# Mutational analysis of a minibinder against GemA

The target was the GemA protein from Bacteroidota.

Target sequence: MNQEQYKAAYAILHKTGLIAQKENIVASISQGRTTSMRGLNHQESIDLIRYLKESQPSNNDRDKMIRKLYYYCHQMGWTKLNPQGRLVANGQQFDEWAVKHSYLKKKLQAYTYPELPKLVSQFEQVYKSHLKAF

Starting binder sequence: NEFDVTDEELEIMGMFGKFKMDSLKKAKTPKDLVEAFIKFKKLVKKYEKEIKPELVKKAYKSFAIAGASKLKKIKKKEFKKKGLNQ

Co-folded model of the target and the binder:
Amino acid sequence: MNQEQYKAAYAILHKTGLIAQKENIVASISQGRTTSMRGLNHQESIDLIRYLKESQPSNNDRDKMIRKLYYYCHQMGWTKLNPQGRLVANGQQFDEWAVKHSYLKKKLQAYTYPELPKLVSQFEQVYKSHLKAF
Amino acid sequence: NEFDVTDEELEIMGMFGKFKMDSLKKAKTPKDLVEAFIKFKKLVKKYEKEIKPELVKKAYKSFAIAGASKLKKIKKKEFKKKGLNQ
Repeated sequence: MNQEQYKAAYAILHKTGLIAQKENIVASISQGRTTSMRGLNHQESIDLIRYLKESQPSNNDRDKMIRKLYYYCHQMGWTKLNPQGRLVANGQQFDEWAVKHSYLKKKLQAYTYPELPKLVSQFEQVYKSHLKAF
Repeated sequence: NEFDVTDEELEIMGMFGKFKMDSLKKAKTPKDLVEAFIKFKKLVKKYEKEIKPELVKKAYKSFAIAGASKLKKIKKKEFKKKGLNQ
């Protein structure tokens, strides 16, 4: 296990509250061979990191809702070119709308996971109105 | 479902959206709308294998809705120009 993997594993164990289970998790990954993260071979280290990342609260569902907001931004021309020349949603433009008009009147990053579904619903209506206003 | 849209798919859909915005804003006649749709269809055909079929359907639906709104506005403007007292 390299130093980067070691630091990442400890960060996830602390964030998820699994520190007390560390030795059991490592023993399971190594099939009983070791209880030490530094005792893991290359593949076992990859397996541990994958297991720990999958045990975190799902950021995937939050990301899906944010991507749906960005999809609507793309459809309404709320976009910019990033430094690599790729077309991306204009987060500043979205945040200006969100502060002034969204139901909690705050920036996207300040929205919590439970608050996002209503924001998505609201922005979908903005998009539908945009289509009808041509 | 658009929730599972990749970064590449977002970029492609954004390109379609930008084309829609630019072409429909410029359109002044029903013929302009027909020409815009023909060009839009060529653009979608170029990239359709790189995005989910659901996104292809959404691209055409969004263009149809926005195009219909633009057509209504164009016809209203043409009606006023024919000298009807409104």

Every structure and binding outcome described here was predicted by computation, and none was measured.

## 1. D4M and E11I

With D4M and E11I, predicted binding was weaker than for the starting sequence, which remained the working design. E11, in binder helix 1, had formed a salt bridge with target R86, whereas the uncharged isoleucine only grazed R86 and L87. In the binder's N-terminal loop, M4 lay against target K64 as aspartate had, so the lost charge pair seemed the likelier cause.

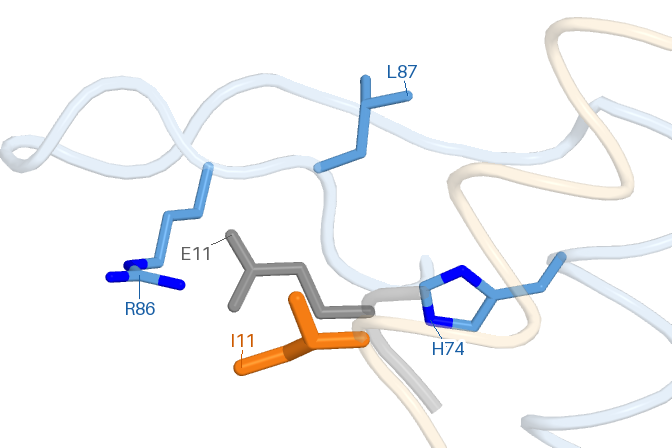
Binder mutation E11I, with the old side chain in gray, the new one in orange and target H74, R86 and L87 in blue. Each close-up shows one of several predicted models, with close polar atoms joined by dashes; the text counts only contacts that most of the models share.

## 2. K58A, S62T and S69T

The design combining K58A, S62T and S69T, all in helix 3, was predicted to bind worse. Binder T69 stayed against target K132 and F134 but lacked the serine's hydrogen bond to the K132 backbone, perhaps because the added methyl group misaligned the hydroxyl. Positions 58 and 62 kept their contacts.

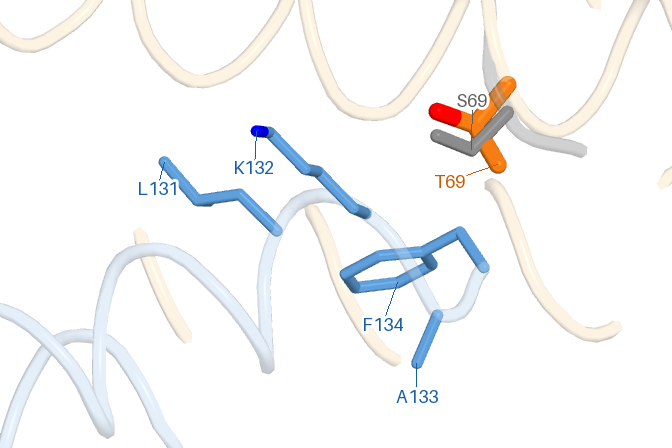
Binder mutation S69T beside target L131, K132, A133 and F134.

## 3. E11W and S62L

E11W and S62L made binding much less likely, by the model. No reliable complex emerged, so the new contacts were unknown. Tryptophan could not preserve the salt bridge to target R86, and leucine may have been too bulky where binder S62 had met target L131.

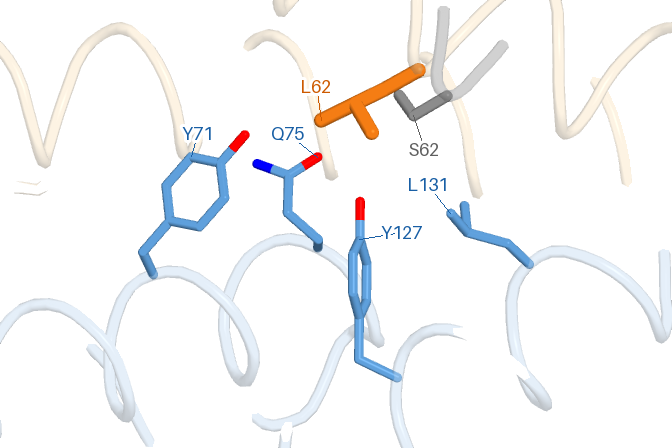
Binder mutation S62L with target Y71, Q75, Y127 and L131.

## 4. E2L, I65L and S69D

Predicted binding was far weaker with E2L, I65L and S69D, and the binder could not be placed with confidence. Binder E2 had lacked a stable partner, while I65 had rested on target L131. Aspartate at 69 was a plausible culprit, since it put a negative charge where a hydroxyl had bonded to the target backbone.

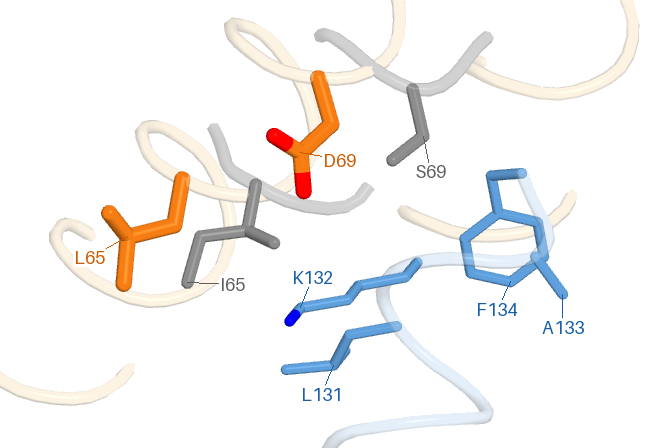
Binder mutations S69D and I65L near target L131, K132, A133 and F134.

## 5. V5L and M21N

The design with V5L and M21N was predicted to bind better and became the working design. Binder L5 kept the loop's backbone hydrogen bond to target R67 and also reached Y71. In helix 1, N21 gave up methionine's contact with target M76, retained F134, and hydrogen-bonded to H130 and the Q75 backbone. An amide may suit these polar partners, although either mutation could have supplied the gain.

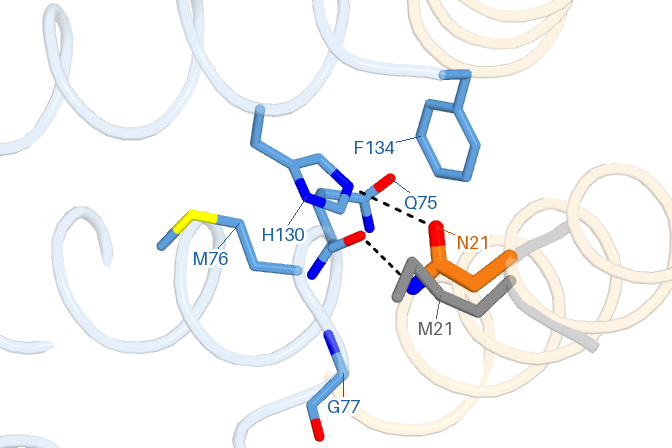
Binder mutation M21N among target Q75, M76, G77, H130 and F134.

## 6. L5V and K70R

L5V and K70R left predicted binding about the same, and neither was kept. Binder V5 lost the contact with target Y71, while R70 lay against target F134 as lysine had. Elsewhere, binder T6 and K25 engaged target R67 and F134, respectively. Unless these changes masked a loss, N21 probably accounted for more of the preceding gain than L5.

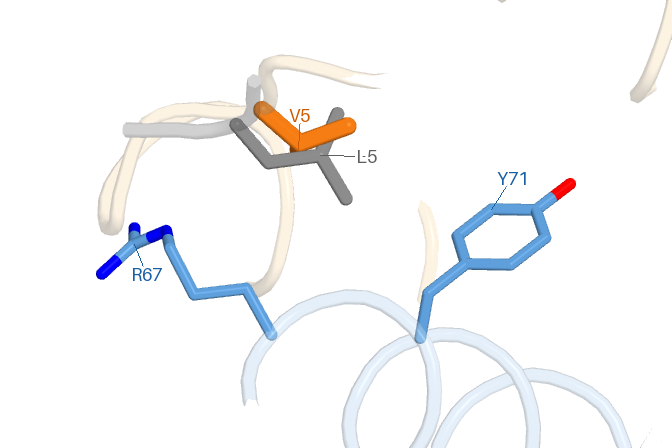
Binder mutation L5V beside target R67 and Y71.

## 7. L5A, D7E and K70R

Together, L5A, D7E and K70R greatly weakened predicted binding. Binder A5 no longer reached target Y71, and E7 lost the salt bridge to target R67, suggesting that side-chain length mattered as well as charge. R70 gained a backbone hydrogen bond with target F134, but binder K20, N21 and S69 each lost a bond to the target backbone.

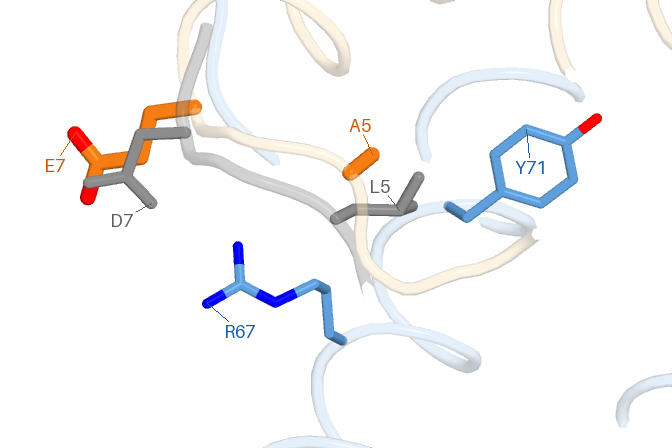
Binder mutations L5A and D7E with target R67 and Y71.

## 8. A66V and S69A

The design bearing A66V and S69A was predicted to bind much worse. Binder V66 added contact with target L131, but A69, lacking a hydroxyl, lost the working design's hydrogen bonds to the backbone of target L131 and K132. Binder N21, S62 and K70 also lost contacts, consistent with a wider disturbance of the fit.

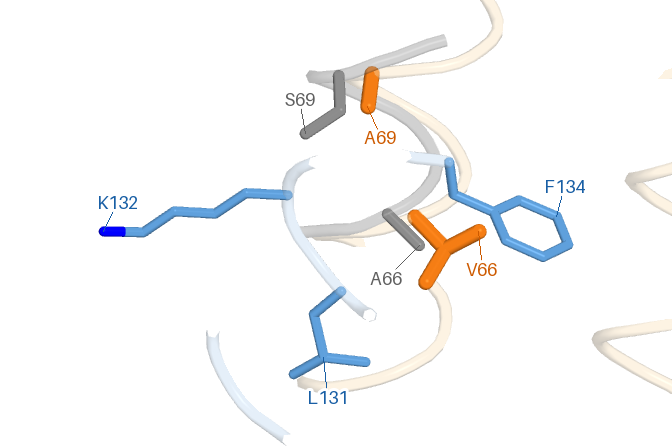
Binder mutations S69A and A66V near target L131, K132 and F134.

## 9. L10N, S69E and K70R

By the model, L10N, S69E and K70R made the design far less likely to bind, and its placement was uncertain. Binder L10 had nestled among target R67, Y70, Y71 and H74, a largely aromatic patch probably ill suited to asparagine. Replacing the S69 hydroxyl with a charged group may have compounded the loss.

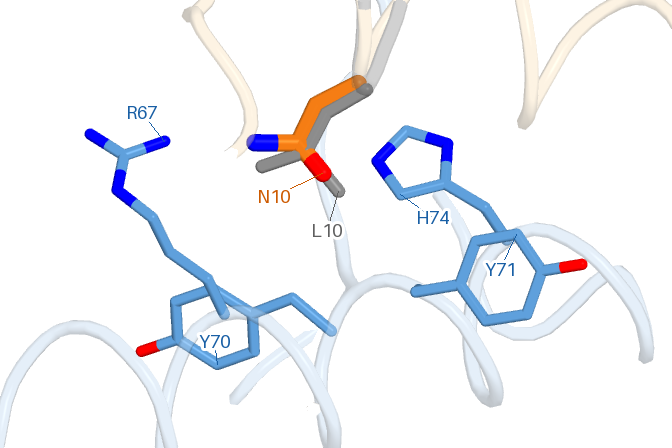
Binder mutation L10N, overlaid on the earlier design's pose, with target R67, Y70, Y71 and H74.

## 10. K31E and S62A

Predicted binding was essentially unchanged by K31E and S62A, so the working design stood. Position 31, in helix 2, had no lasting target contact with either charge. Binder A62 met target L131 as serine had, suggesting that this hydroxyl was dispensable.

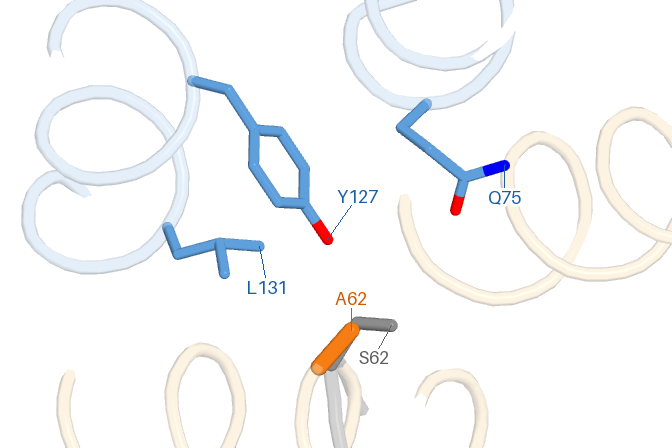
Binder mutation S62A beside target Q75, Y127 and L131.

## 11. F3L, G14F and K70I

F3L, G14F and K70I gave much weaker predicted binding, with no dependable arrangement of the complex. Binder F3 had leaned on target K68 and Y71, and binder K70 on target F134. G14 had skimmed target H74, Q75 and L87, where a phenyl ring might not fit, but the cause remained unresolved.

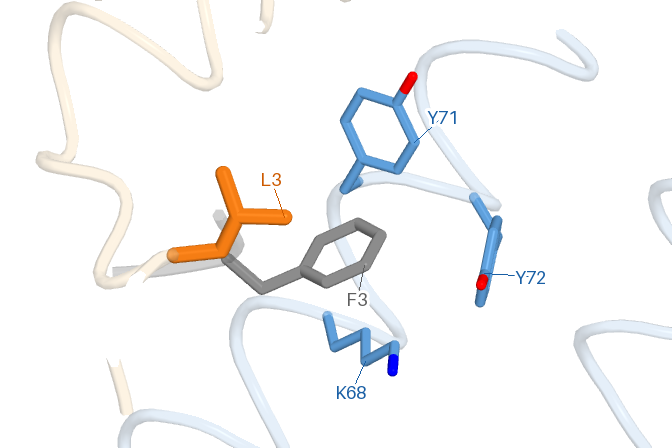
Binder mutation F3L, overlaid on the earlier design's pose, with target K68, Y71 and Y72.

## 12. K18L, K20R and K70R

With K18L, K20R and K70R, predicted binding was stronger, and all three entered the working design. L18 gave helix 1 a hydrophobic contact with target L87 that lysine had lacked. Binder R20 kept the hydrogen bond to the backbone of target Q75 and added one to its side chain, while binder R70 bonded to the backbone of target F134. Arginine's broad donor group plausibly suited both sites. Binder E11, K25 and A66 gained packing as well, and no single mutation could be credited.

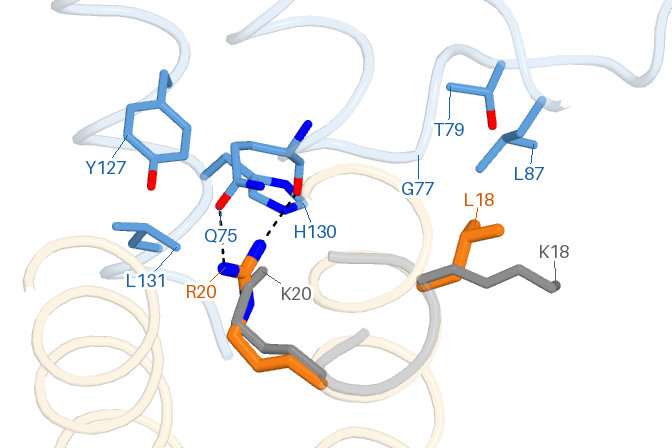
Binder mutations K20R and K18L amid target residues including Q75, T79, L87 and H130.

## 13. N1D, G17A and K25R

The design with N1D, G17A and K25R was predicted to bind about equally well and was not adopted. Binder D1 made a backbone hydrogen bond to target K68, the new methyl of A17 settled against target Q75, and R25 stayed on target F134. Loss of the contact between binder A66 and target L131 may have offset the additions.

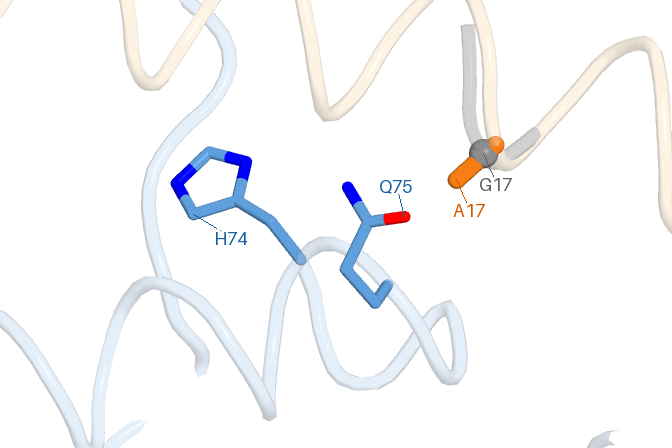
Binder mutation G17A beside target H74 and Q75.

## 14. D4E, L18A and K73Y

D4E, L18A and K73Y made binding less likely, by the model. Binder A18 no longer reached target L87, and Y73, in helix 3, lost the hydrogen bond to the backbone of target A133 and only brushed F134. Binder R70 lost its bond to F134 too. These losses apparently outweighed a new salt bridge between binder E4 and target K64.

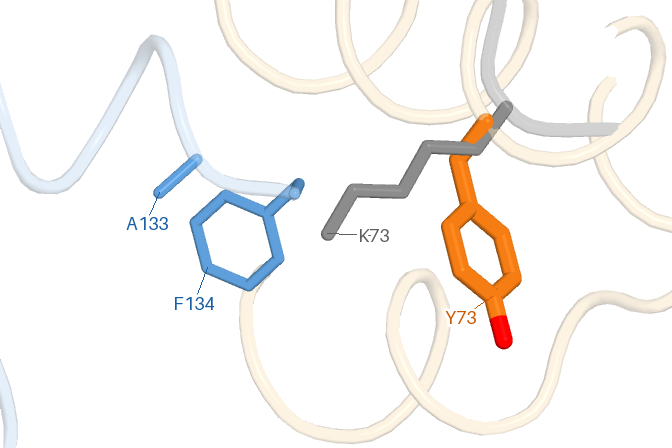
Binder mutation K73Y near target A133 and F134.

## 15. L18F and S62Y

Predicted binding became far weaker with L18F and S62Y. Binder Y62 hydrogen-bonded to target Y71 and spread across Y71, Y127 and L131. However, binder F18 and E11 both lost contact with target L87, and L10 lost its backbone bond to target H74. Accommodating the larger rings may have displaced helix 1.

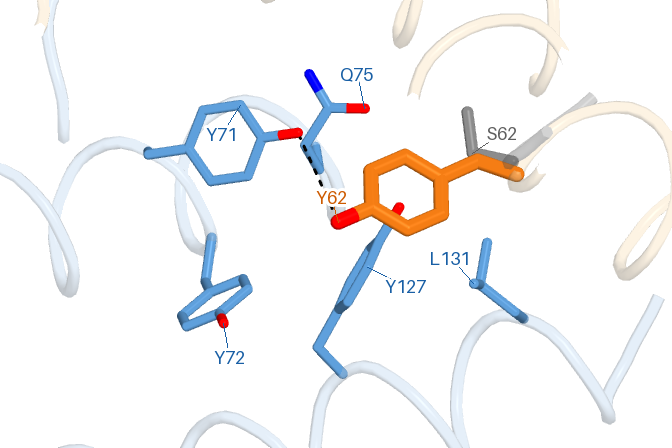
Binder mutation S62Y among target Y71, Y72, Q75, Y127 and L131.

## 16. N1D and K25R

N1D and K25R, this time without G17A, had no appreciable effect on predicted binding and were set aside. Binder D1 found no stable partner, and R25 lay against target F134 like lysine, suggesting that either long side chain could serve.

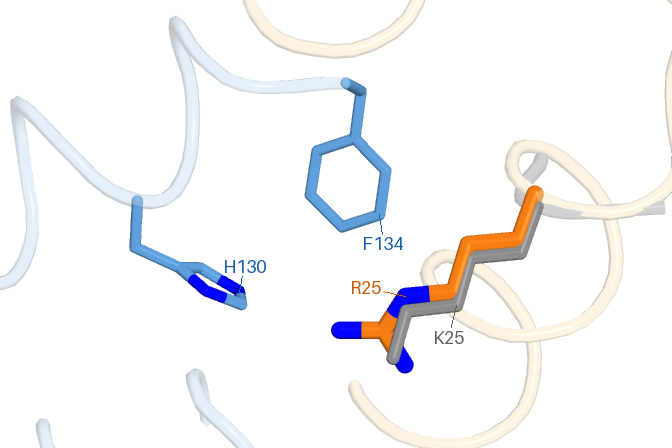
Binder mutation K25R beside target H130 and F134.

## 17. L5G and G14N

The design carrying L5G and G14N was about as likely to bind, by the model, and the working design was retained. Binder N14 met target H74 and hydrogen-bonded to Q75, while G5 kept its backbone bond to target R67 but lost Y71. Binder N1 and E2 gained contacts as F3 and L10 lost some, so the changes may have balanced out.

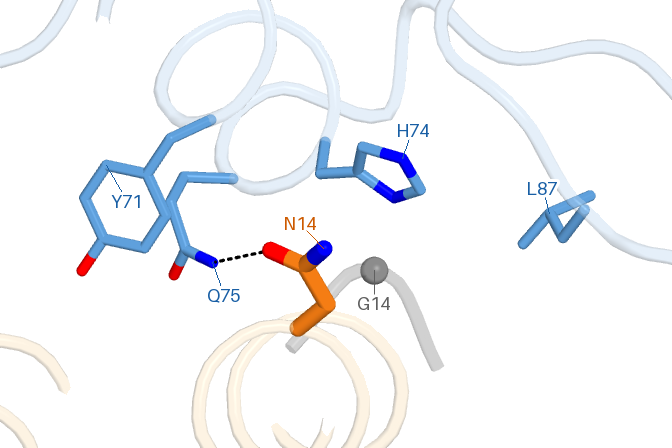
Binder mutation G14N with target Y71, H74, Q75 and L87.

## 18. M13T, K58T and S69L

With M13T, K58T and S69L, the design was predicted to bind far worse. Binder positions 13 and 58 kept their contacts, but L69 lost the hydrogen bonds to the backbone of target L131 and K132, along with packing against F134. Binder E11 and I65 also lost contacts. Removal of the serine was the likeliest explanation, though it was not tested alone.

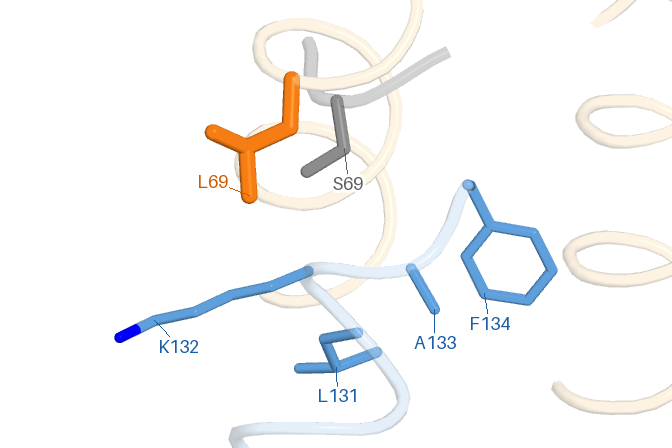
Binder mutation S69L near target L131, K132, A133 and F134.

## 19. L10M and K25Y

Predicted binding held roughly steady with L10M and K25Y, which were not carried forward. Binder M10 preserved leucine's contacts with target Y70, Y71 and H74 and added R67, suggesting that another flexible hydrophobic residue could fill this site. Binder Y25 made only glancing contact with target F134.

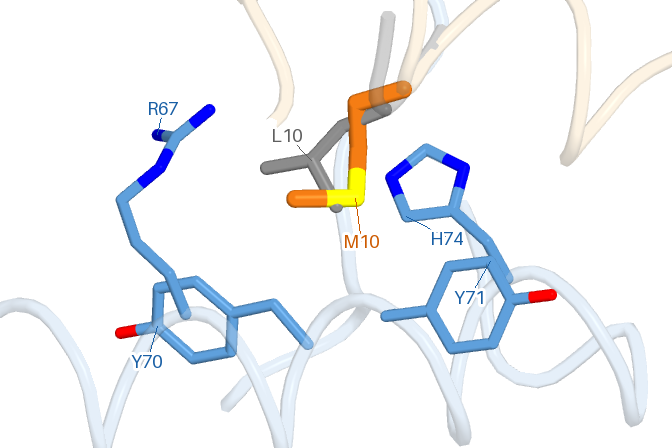
Binder mutation L10M among target R67, Y70, Y71 and H74.

## Final design and target preferences

Design 12 was the best overall. It carried V5L, K18L, K20R, M21N and K70R, had a confidently modelled interface, and was predicted to bind far better than the starting design.

Final binder sequence: NEFDLTDEELEIMGMFGLFRNDSLKKAKTPKDLVEAFIKFKKLVKKYEKEIKPELVKKAYKSFAIAGASRLKKIKKKEFKKKGLNQ

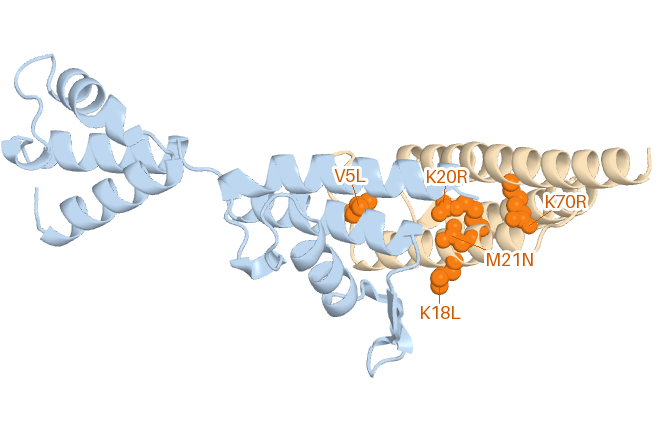
The final complex, with the target in pale blue, the binder in pale orange and side chains that differ from the start as orange spheres.

Along binder helix 1, the predictions favored acidic D7 and E11 opposite target R67 and R86, leucine or methionine at 10 against target Y70, Y71 and H74, and leucine at 18 against target L87. They also favored the hydrogen-bond donors R20 and N21 near target Q75. On helix 3, they favored a small residue at 62 beside target L131, with S69, R70 and K73 bonding to the target backbone from L131 to F134. Binder positions 1, 25 and 31 appeared tolerant of change.

Because mutations were always combined, these preferences remained inferences. The predictions argued most consistently against replacing S69, and also against enlarging position 62, breaking the salt bridges at 7 and 11, or making position 10 polar. New contacts that came at the expense of existing hydrogen bonds to the target backbone did not improve predicted binding.